The target is a DUF3618 domain-containing protein from Actinomycetes, possibly a single domain of it, with this sequence: MRSLGQGPVTGGEEDPRVTELRTAVSRLRRELAALRADFPDRATAEEELAALAAMTCEGVPEIPRLRGSLLVLAGAIGSMSALSGALRAVRAAVDLFGAPARRGQESRPRPDHSSDANSPRS

Its site was mostly helical. One stretch ran from Thr44 to Ala51 and another from Pro64 to Gly75, with loop residues Pro40, Asp41, Glu62 and Ser79 alongside.

The binder was a nanobody, numbered sequentially along the chain, and it began as: ELQLVESGGGLVQAGGSLTVSCAASGFTSSFGTAHWSRQAPGKERELVATISTEGRARYADTVKGRFTISRDNAKNTLYLQMNSLKPEDTAMYYCARLGFMWWFSSYWGQGTQVTVSG

Backbone model:
């Protein structure tokens, strides 16, 4: 079924991990916006969530960037019990990117490393 | 504008300990929420620890239990105590005020090199 409110086929090959992350981020953004409590790190959380939302429109985000964003969010809103469910959903969605999704990038001349021990760059 | 100076890096054996510090000058009011990040050669920068104004600390899983972030607001100084160091902790370490754009290098100081040999 083409785009029920989305662009036609532009999302037809979207990585399901990106979809899950966008959904979790959108939920947390809505719940944060609905939260009336004033607290010192609100702007930090809002800005980081906006950056995450933007990254989900640019393809598959880089894992270190996602983990940094999760740490920022946990620091900013981790003590807000009203947001804990939505934050947990973002954490779960970020964790999907740490799972092994592809093979074939490991072509070291000295295969004495597992994939965890290899330098994972290029 | 805000000037950040990291110091205390050096060469240390695996299993050893080291404390790095970050002094802020030109800014004497609230330092706000702050963090330490690191970047190894050829790798993306990663956030390793954050600390709120009230002293609430959070850590990346790779350093949890081994690193401790702290602050001395009277001195505008941020610390990172690193214990049980491993070769994979080898990196340039940076401090900064936590906010959006924390990954942009133009907001970081020169950093302090930590090298763990073993």
């Amino acid at each position: 079924m083409r785009s029920l409110g989305q662009g036609p086929v532009t999302g037809g090959e979207e990585d399901p991990r990106v979809t899950e992350l966008r959904t979790a981020v959108s939920r947390l953004r809505r719940e944060l916006a609905a939260l009336r409590a004033d607290f010192p790190d609100r702007a930090t959380a809002e800005e980081e969530l906006a950056a995450l939302a933007a990254m989900t429109c640019e393809g598959v985000p880089e894992i270190p960037r996602l983990r940094g964003s999760l740490l920022v969010l946990a620091g900013a809103i981790g003590s807000m019990s009203a947001l804990s469910g939505a934050l947990r959903a973002v954490r779960a969605a970020v964790d999907l990117f740490g799972a092994p999704a592809r093979r074939g990038q490991e072509s070291r001349p000295r295969p004495d490393h597992s994939s965890d021990a290899n330098s994972p760059r290029s | 504008e805000l000037q950040l100076v990291e110091s205390g890096g050096g060469l240390v054996q695996a299993g050893g300990s080291l404390t790095v510090s970050c002094a802020a000058s030109g800014f004497t009011s609230s330092f706000g929420t702050a963090h330490w990040s690191r970047q190894a050669p050829g790798k993306e920068r990663e956030l390793v620890a954050t600390i709120s104004t009230e002293g609430r600390a959070r850590y990346a899983d790779t350093v949890k239990g081994r690193f401790t972030i702290s602050r001395d607001n009277a001195k505008n100084t941020l610390y990172l105590q690193m214990n049980s160091l491993k070769p994979e902790d080898t990196a340039m370490y940076y401090c900064a005020r936590l906010g959006f754009m924390w990954w942009f290098s133009s907001y970081w100081g020169q950093g302090t090199q930590v090298t763990v040999s073993g």

All structures and binding effects were computed rather than measured. Each design was compared with the parent, the best design up to that point.

## p.Arg56Glu

Binder Arg56, in CDR2, only grazed target Gly78 and Ser79. The p.Arg56Glu variant kept its predicted affinity, and the parent stood. Glutamate just reached Ser79, so the position was probably too peripheral for charge reversal to matter.

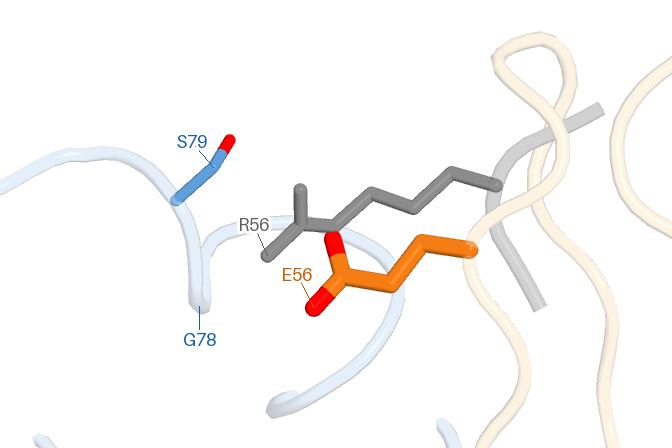
The p.Arg56Glu substitution, with the old side chain gray, the new one orange, and target Gly78 and Ser79 blue. In every panel, a dashed line is a polar contact in that particular model; a bond that most other predictions lack is treated as absent in the text.

## p.Phe100Tyr

In CDR3, binder Phe100 brushed target Glu47. When p.Phe100Tyr was evaluated, the prediction was neutral, and phenylalanine stayed. Tyrosine made the same marginal contact, its hydroxyl apparently adding nothing useful.

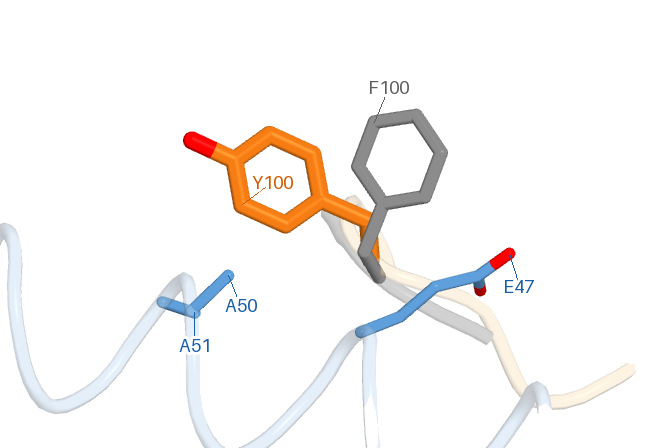
The p.Phe100Tyr substitution near target Glu47, Ala50 and Ala51, with the parent laid onto the new pose.

## p.Trp102Phe

Binder Trp102, also in CDR3, hydrogen-bonded to target Glu48 and lay against Arg65 and Gly68. The p.Trp102Phe change seemed to hurt predicted binding and was dropped. The variant could not be placed reliably, so its contacts offered no explanation.

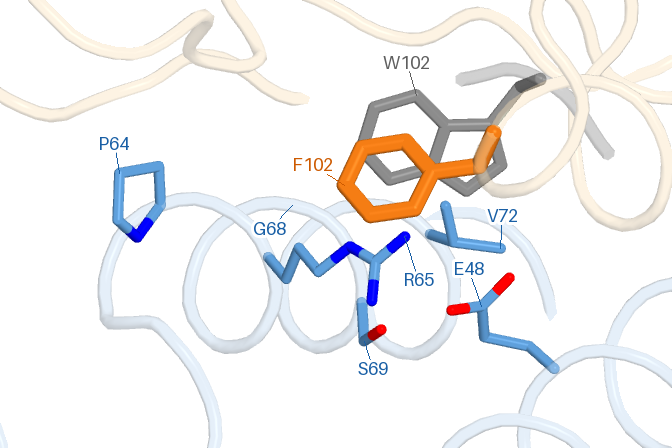
The p.Trp102Phe substitution among target Glu48, Arg65, Gly68 and Val72.

## p.Trp102Met

Methionine next replaced the same tryptophan, beside target Glu48, Arg65 and Gly68. The p.Trp102Met variant lost predicted affinity and was set aside. Its pose was uncertain too, and a flexible hydrophobic chain evidently could not stand in for the indole.

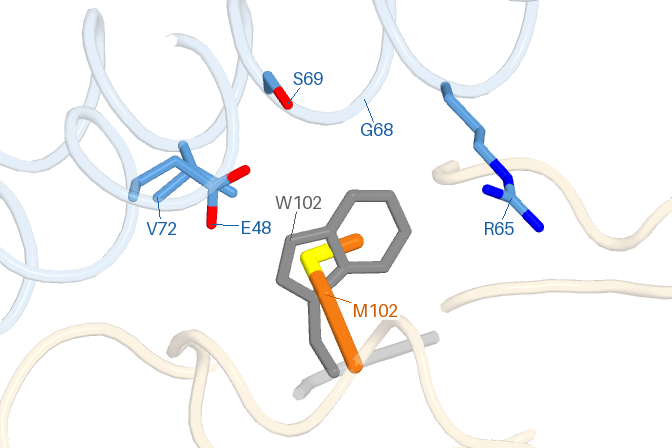
The p.Trp102Met substitution beside target Glu48, Arg65 and Gly68.

## p.Tyr59Glu

Binder Tyr59, in CDR2, had only glancing contact with target Leu71. The computed verdict on p.Tyr59Glu was neutral, leaving the parent in place. Glutamate remained at the fringe of Leu71, and binder Trp102 gained packing against target Glu48. The tyrosine ring probably contributed little.

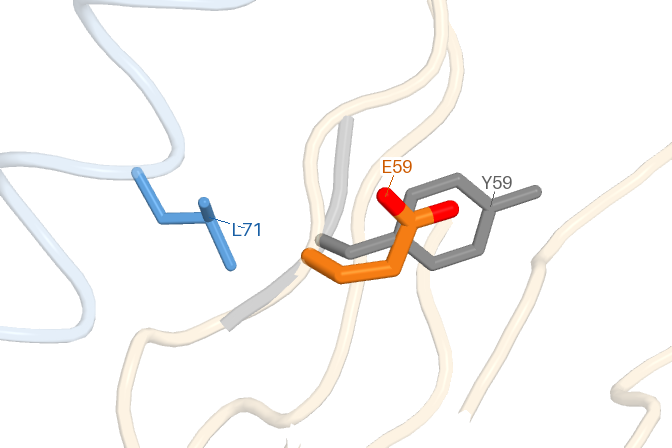
The p.Tyr59Glu substitution next to target Leu71.

## p.Arg56Tyr

Here an aromatic ring replaced binder Arg56, which skimmed target Gly78 and Ser79. The p.Arg56Tyr change seemed to do nothing to predicted binding and was not kept. No dependable pose emerged to show where the ring lay.

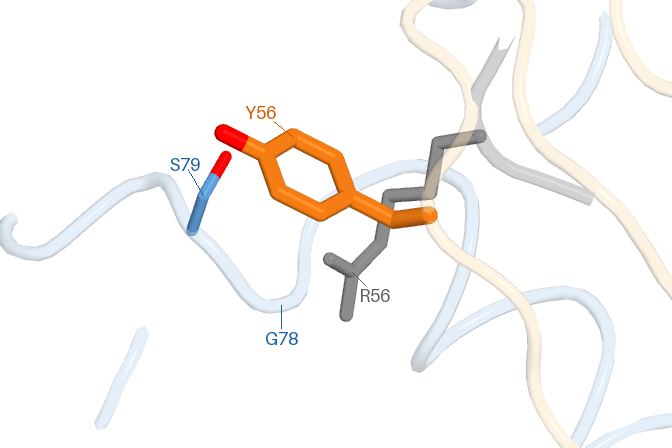
The p.Arg56Tyr substitution near target Gly78 and Ser79.

## p.Trp103Ser

Binder Trp103, in CDR3, rested against target Ala51 and Arg65. The p.Trp103Ser variant was predicted to lose affinity, so tryptophan stayed. The complex was poorly defined, but serine presumably offered too little surface to replace that packing.

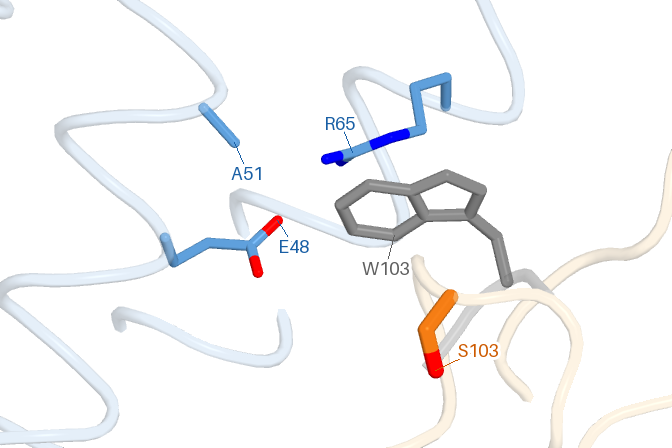
The p.Trp103Ser variant laid onto the parent's pose, with target Glu48, Ala51 and Arg65.

## p.Trp103Glu

This design put an acid where binder Trp103 met target Ala51 and Arg65. The prediction for p.Trp103Glu was unfavorable, and it was discarded. Glutamate can pair with arginine, but no reliable pose supported that here. Lost packing and the nearby target Glu48 may both have counted against it.

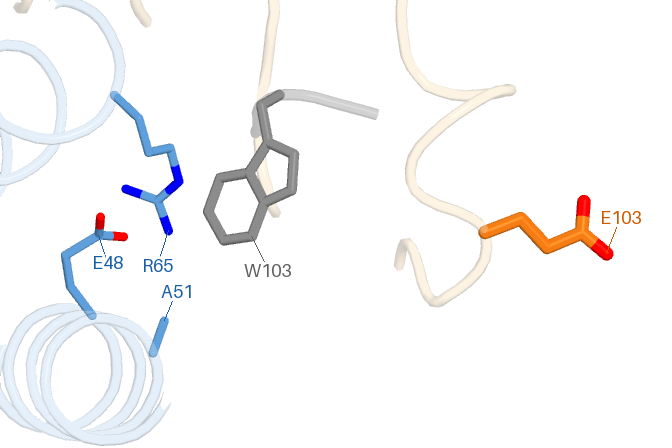
The p.Trp103Glu variant on the parent's pose, beside target Glu48, Ala51 and Arg65.

## p.Phe100Trp

Binder Phe100, in light contact with target Glu47, was enlarged to tryptophan. The p.Phe100Trp change appeared to weaken modelled binding and was rejected. Its placement was unresolved, though the tolerance of tyrosine suggested that the larger double ring was hard to accommodate.

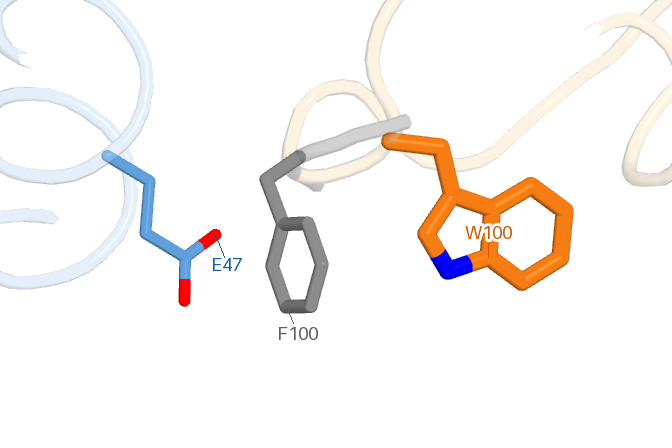
The p.Phe100Trp substitution next to target Glu47.

## p.Trp103Asp

Aspartate took the place of binder Trp103 against target Ala51 and Arg65. The p.Trp103Asp variant lost computed affinity, and the parent held. It gave no trustworthy pose. Since neutral serine had also fared worse, loss of the ring was a simpler explanation than charge alone.

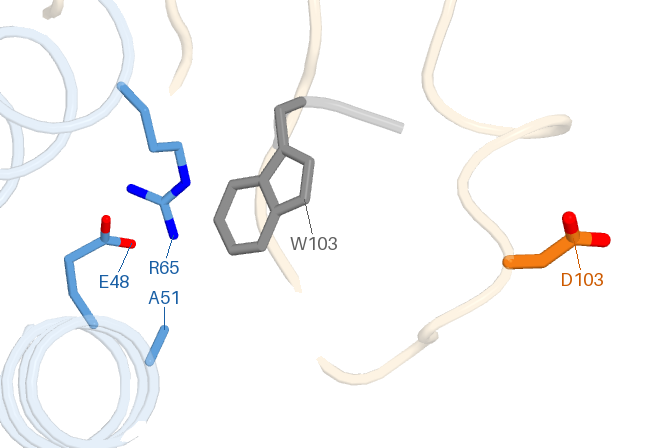
The p.Trp103Asp variant superposed on the parent's pose, near target Glu48, Ala51 and Arg65.

## p.Phe100Pro

Proline replaced binder Phe100, removing the aromatic ring that brushed target Glu47. On evaluation, p.Phe100Pro was predicted to be favorable, and this design became the parent. Pro100 only grazed target Glu47 and Glu48, while binder Trp102 lost its hydrogen bond to Glu48, so the contacts did not explain the gain. Proline restricts the backbone and may have favored a suitable CDR3 shape that the aromatic residues did not.

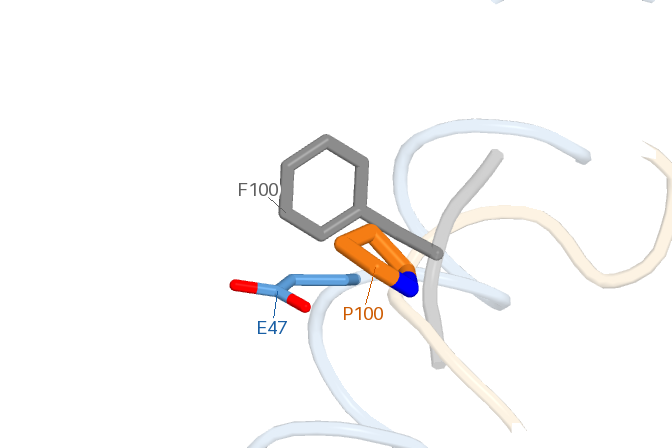
The p.Phe100Pro substitution beside target Glu47.

## p.Thr50Asp

Binder Thr50, in CDR2, sat against target Leu71. The p.Thr50Asp change seemed to hurt predicted binding badly and was dropped. No convincing pose was found. Pressing a carboxylate against leucine would probably strip away its water without supplying a polar partner.

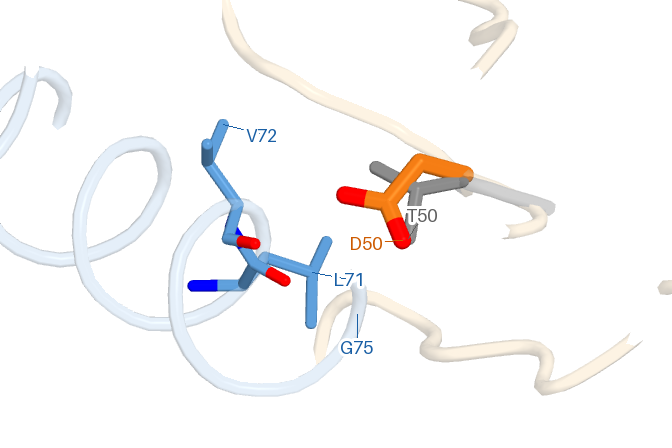
The p.Thr50Asp variant laid onto the parent's pose, with target Leu71, Val72 and Gly75.

## p.Ser52Phe

Binder Ser52, in CDR2, lay just within reach of target Asp41 and Gly75. The p.Ser52Phe variant suffered a large loss of predicted affinity, and serine was retained. The pose was uncertain, but a phenyl ring likely found no room so close to the helix. Sparse contact need not mean spare space.

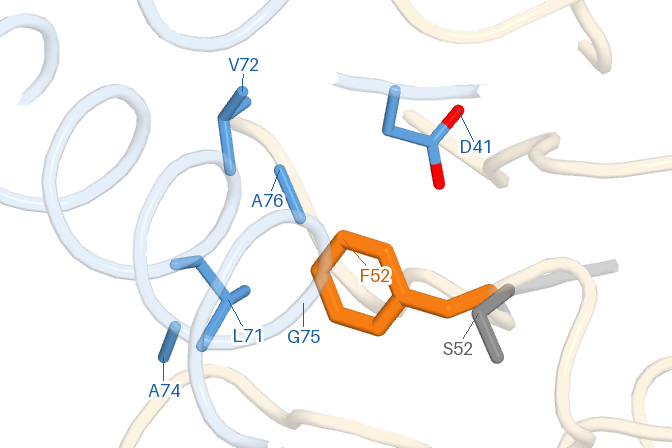
The p.Ser52Phe variant on the parent's pose, near target Asp41, Leu71, Val72 and Gly75.

## p.Arg56Leu

In this parent, binder Arg56 skimmed only target Ser79. The computed effect of p.Arg56Leu was neutral, and arginine remained. Leucine made no persistent contact, although binder Arg58 gained packing against target Gly75. As with glutamate and tyrosine, side-chain identity seemed to matter little here.

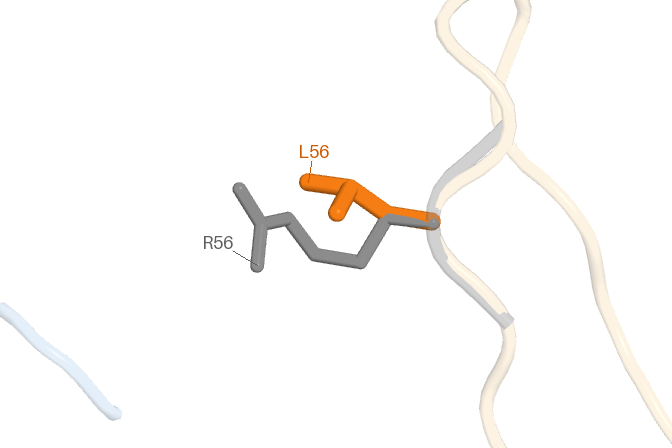
The p.Arg56Leu substitution, with the parent laid onto the new pose and no target residue close enough to draw.

## p.Arg58Val

Binder Arg58, in CDR2, leaned on target Leu71 and Ala74 and hydrogen-bonded to the Ala74 backbone. The p.Arg58Val change seemed to help predicted binding, and it joined Pro100 in the parent. Valine kept both packing contacts, while binder Arg56 took over the bond to that backbone. A compact hydrophobic residue probably suited this nonpolar patch better than a long, charged one.

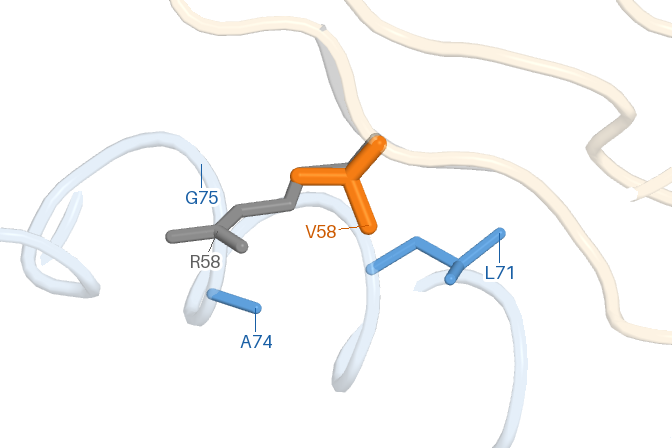
The p.Arg58Val substitution against target Leu71, Ala74 and Gly75, with the parent laid onto the new pose.

## p.Thr53His

Binder Thr53, in CDR2, contacted target Pro40 and hydrogen-bonded to Asp41 through both backbone and side chain. The p.Thr53His variant roughly kept its predicted affinity and was not carried forward. Histidine had no stable contact, and binder Arg56 lost its bond to target Ala74 and its packing against Gly78. Meanwhile binder Glu44 settled against target Pro64, and binder Val58 against target Gly75, which may have offset those losses.

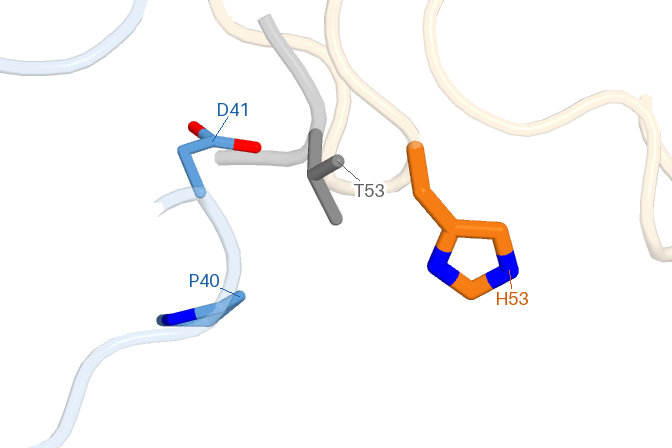
The p.Thr53His substitution near target Pro40 and Asp41.

## p.Trp102Gly

By now binder Trp102 hydrogen-bonded to the backbone of target Arg65 and packed against Arg65 and Gly68. Its replacement in p.Trp102Gly was predicted to be strongly favorable, giving a new parent. Glycine itself only brushed target Glu48 and Ala51. Binder Trp103, however, gained a backbone hydrogen bond to target Glu48, gave up contact with Met55, and now lay across Arg65, Gly68, Ser69 and Val72. Binder Thr33 also gained a hydrogen bond to target Thr44, and binder Glu44 packed against target Pro64.

Glycine's small size and backbone freedom may have let Trp103 occupy the surface its neighbor had covered. Phenylalanine and methionine might have disturbed the old contacts without freeing that space, although they were tried in an earlier parent, so the comparison was imperfect.

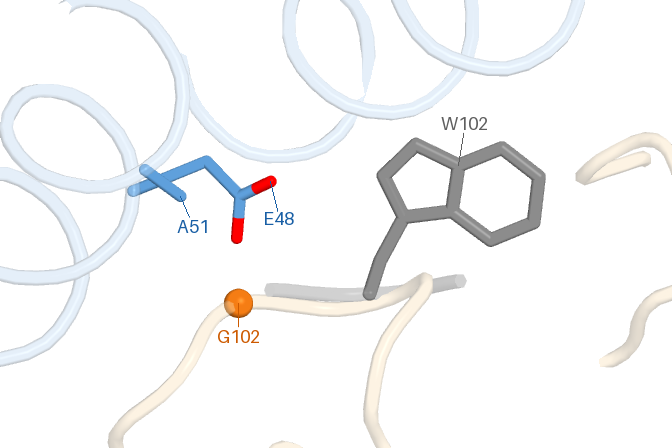
The p.Trp102Gly substitution near target Glu48 and Ala51, with the parent laid onto the new pose.

## The resulting binder

The best design carried p.Arg58Val + p.Phe100Pro + p.Trp102Gly and was predicted to bind far better than the start, with a confidently modelled interface. Its sequence was: ELQLVESGGGLVQAGGSLTVSCAASGFTSSFGTAHWSRQAPGKERELVATISTEGRAVYADTVKGRFTISRDNAKNTLYLQMNSLKPEDTAMYYCARLGPMGWFSSYWGQGTQVTVSG

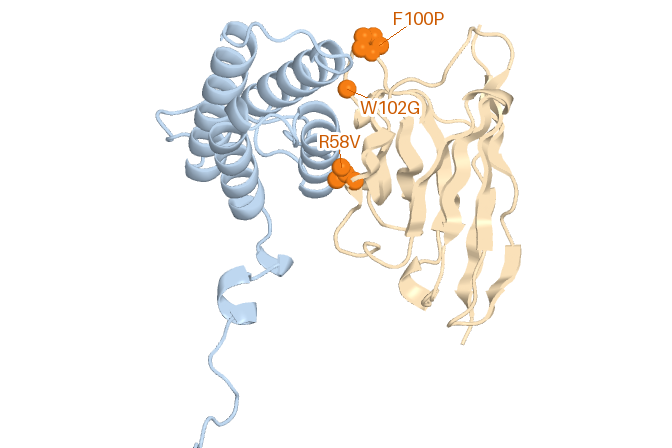
The whole final complex, with the target pale blue, the binder pale orange, and side chains that differ from the start as orange spheres.

In CDR3, the predictions favored tryptophan at binder position 103, covering the target helix from Arg65 to Val72, with proline at 100 and glycine at 102 probably shaping the loop. In CDR2 they favored compact, uncharged residues: Thr50 and Val58 against target Leu71, and a small serine at 52. Binder Thr33 supplied hydrogen bonds to target Asp41 and Thr44, and binder Leu47, Leu98 and Phe104 added packing, though none of these was varied. Binder positions 53, 56 and 59 tolerated what was tried.

The predictions argued against aspartate at binder position 50, a bulky ring at 52, tryptophan at 100, phenylalanine or methionine at 102, and small polar or acidic replacements for Trp103.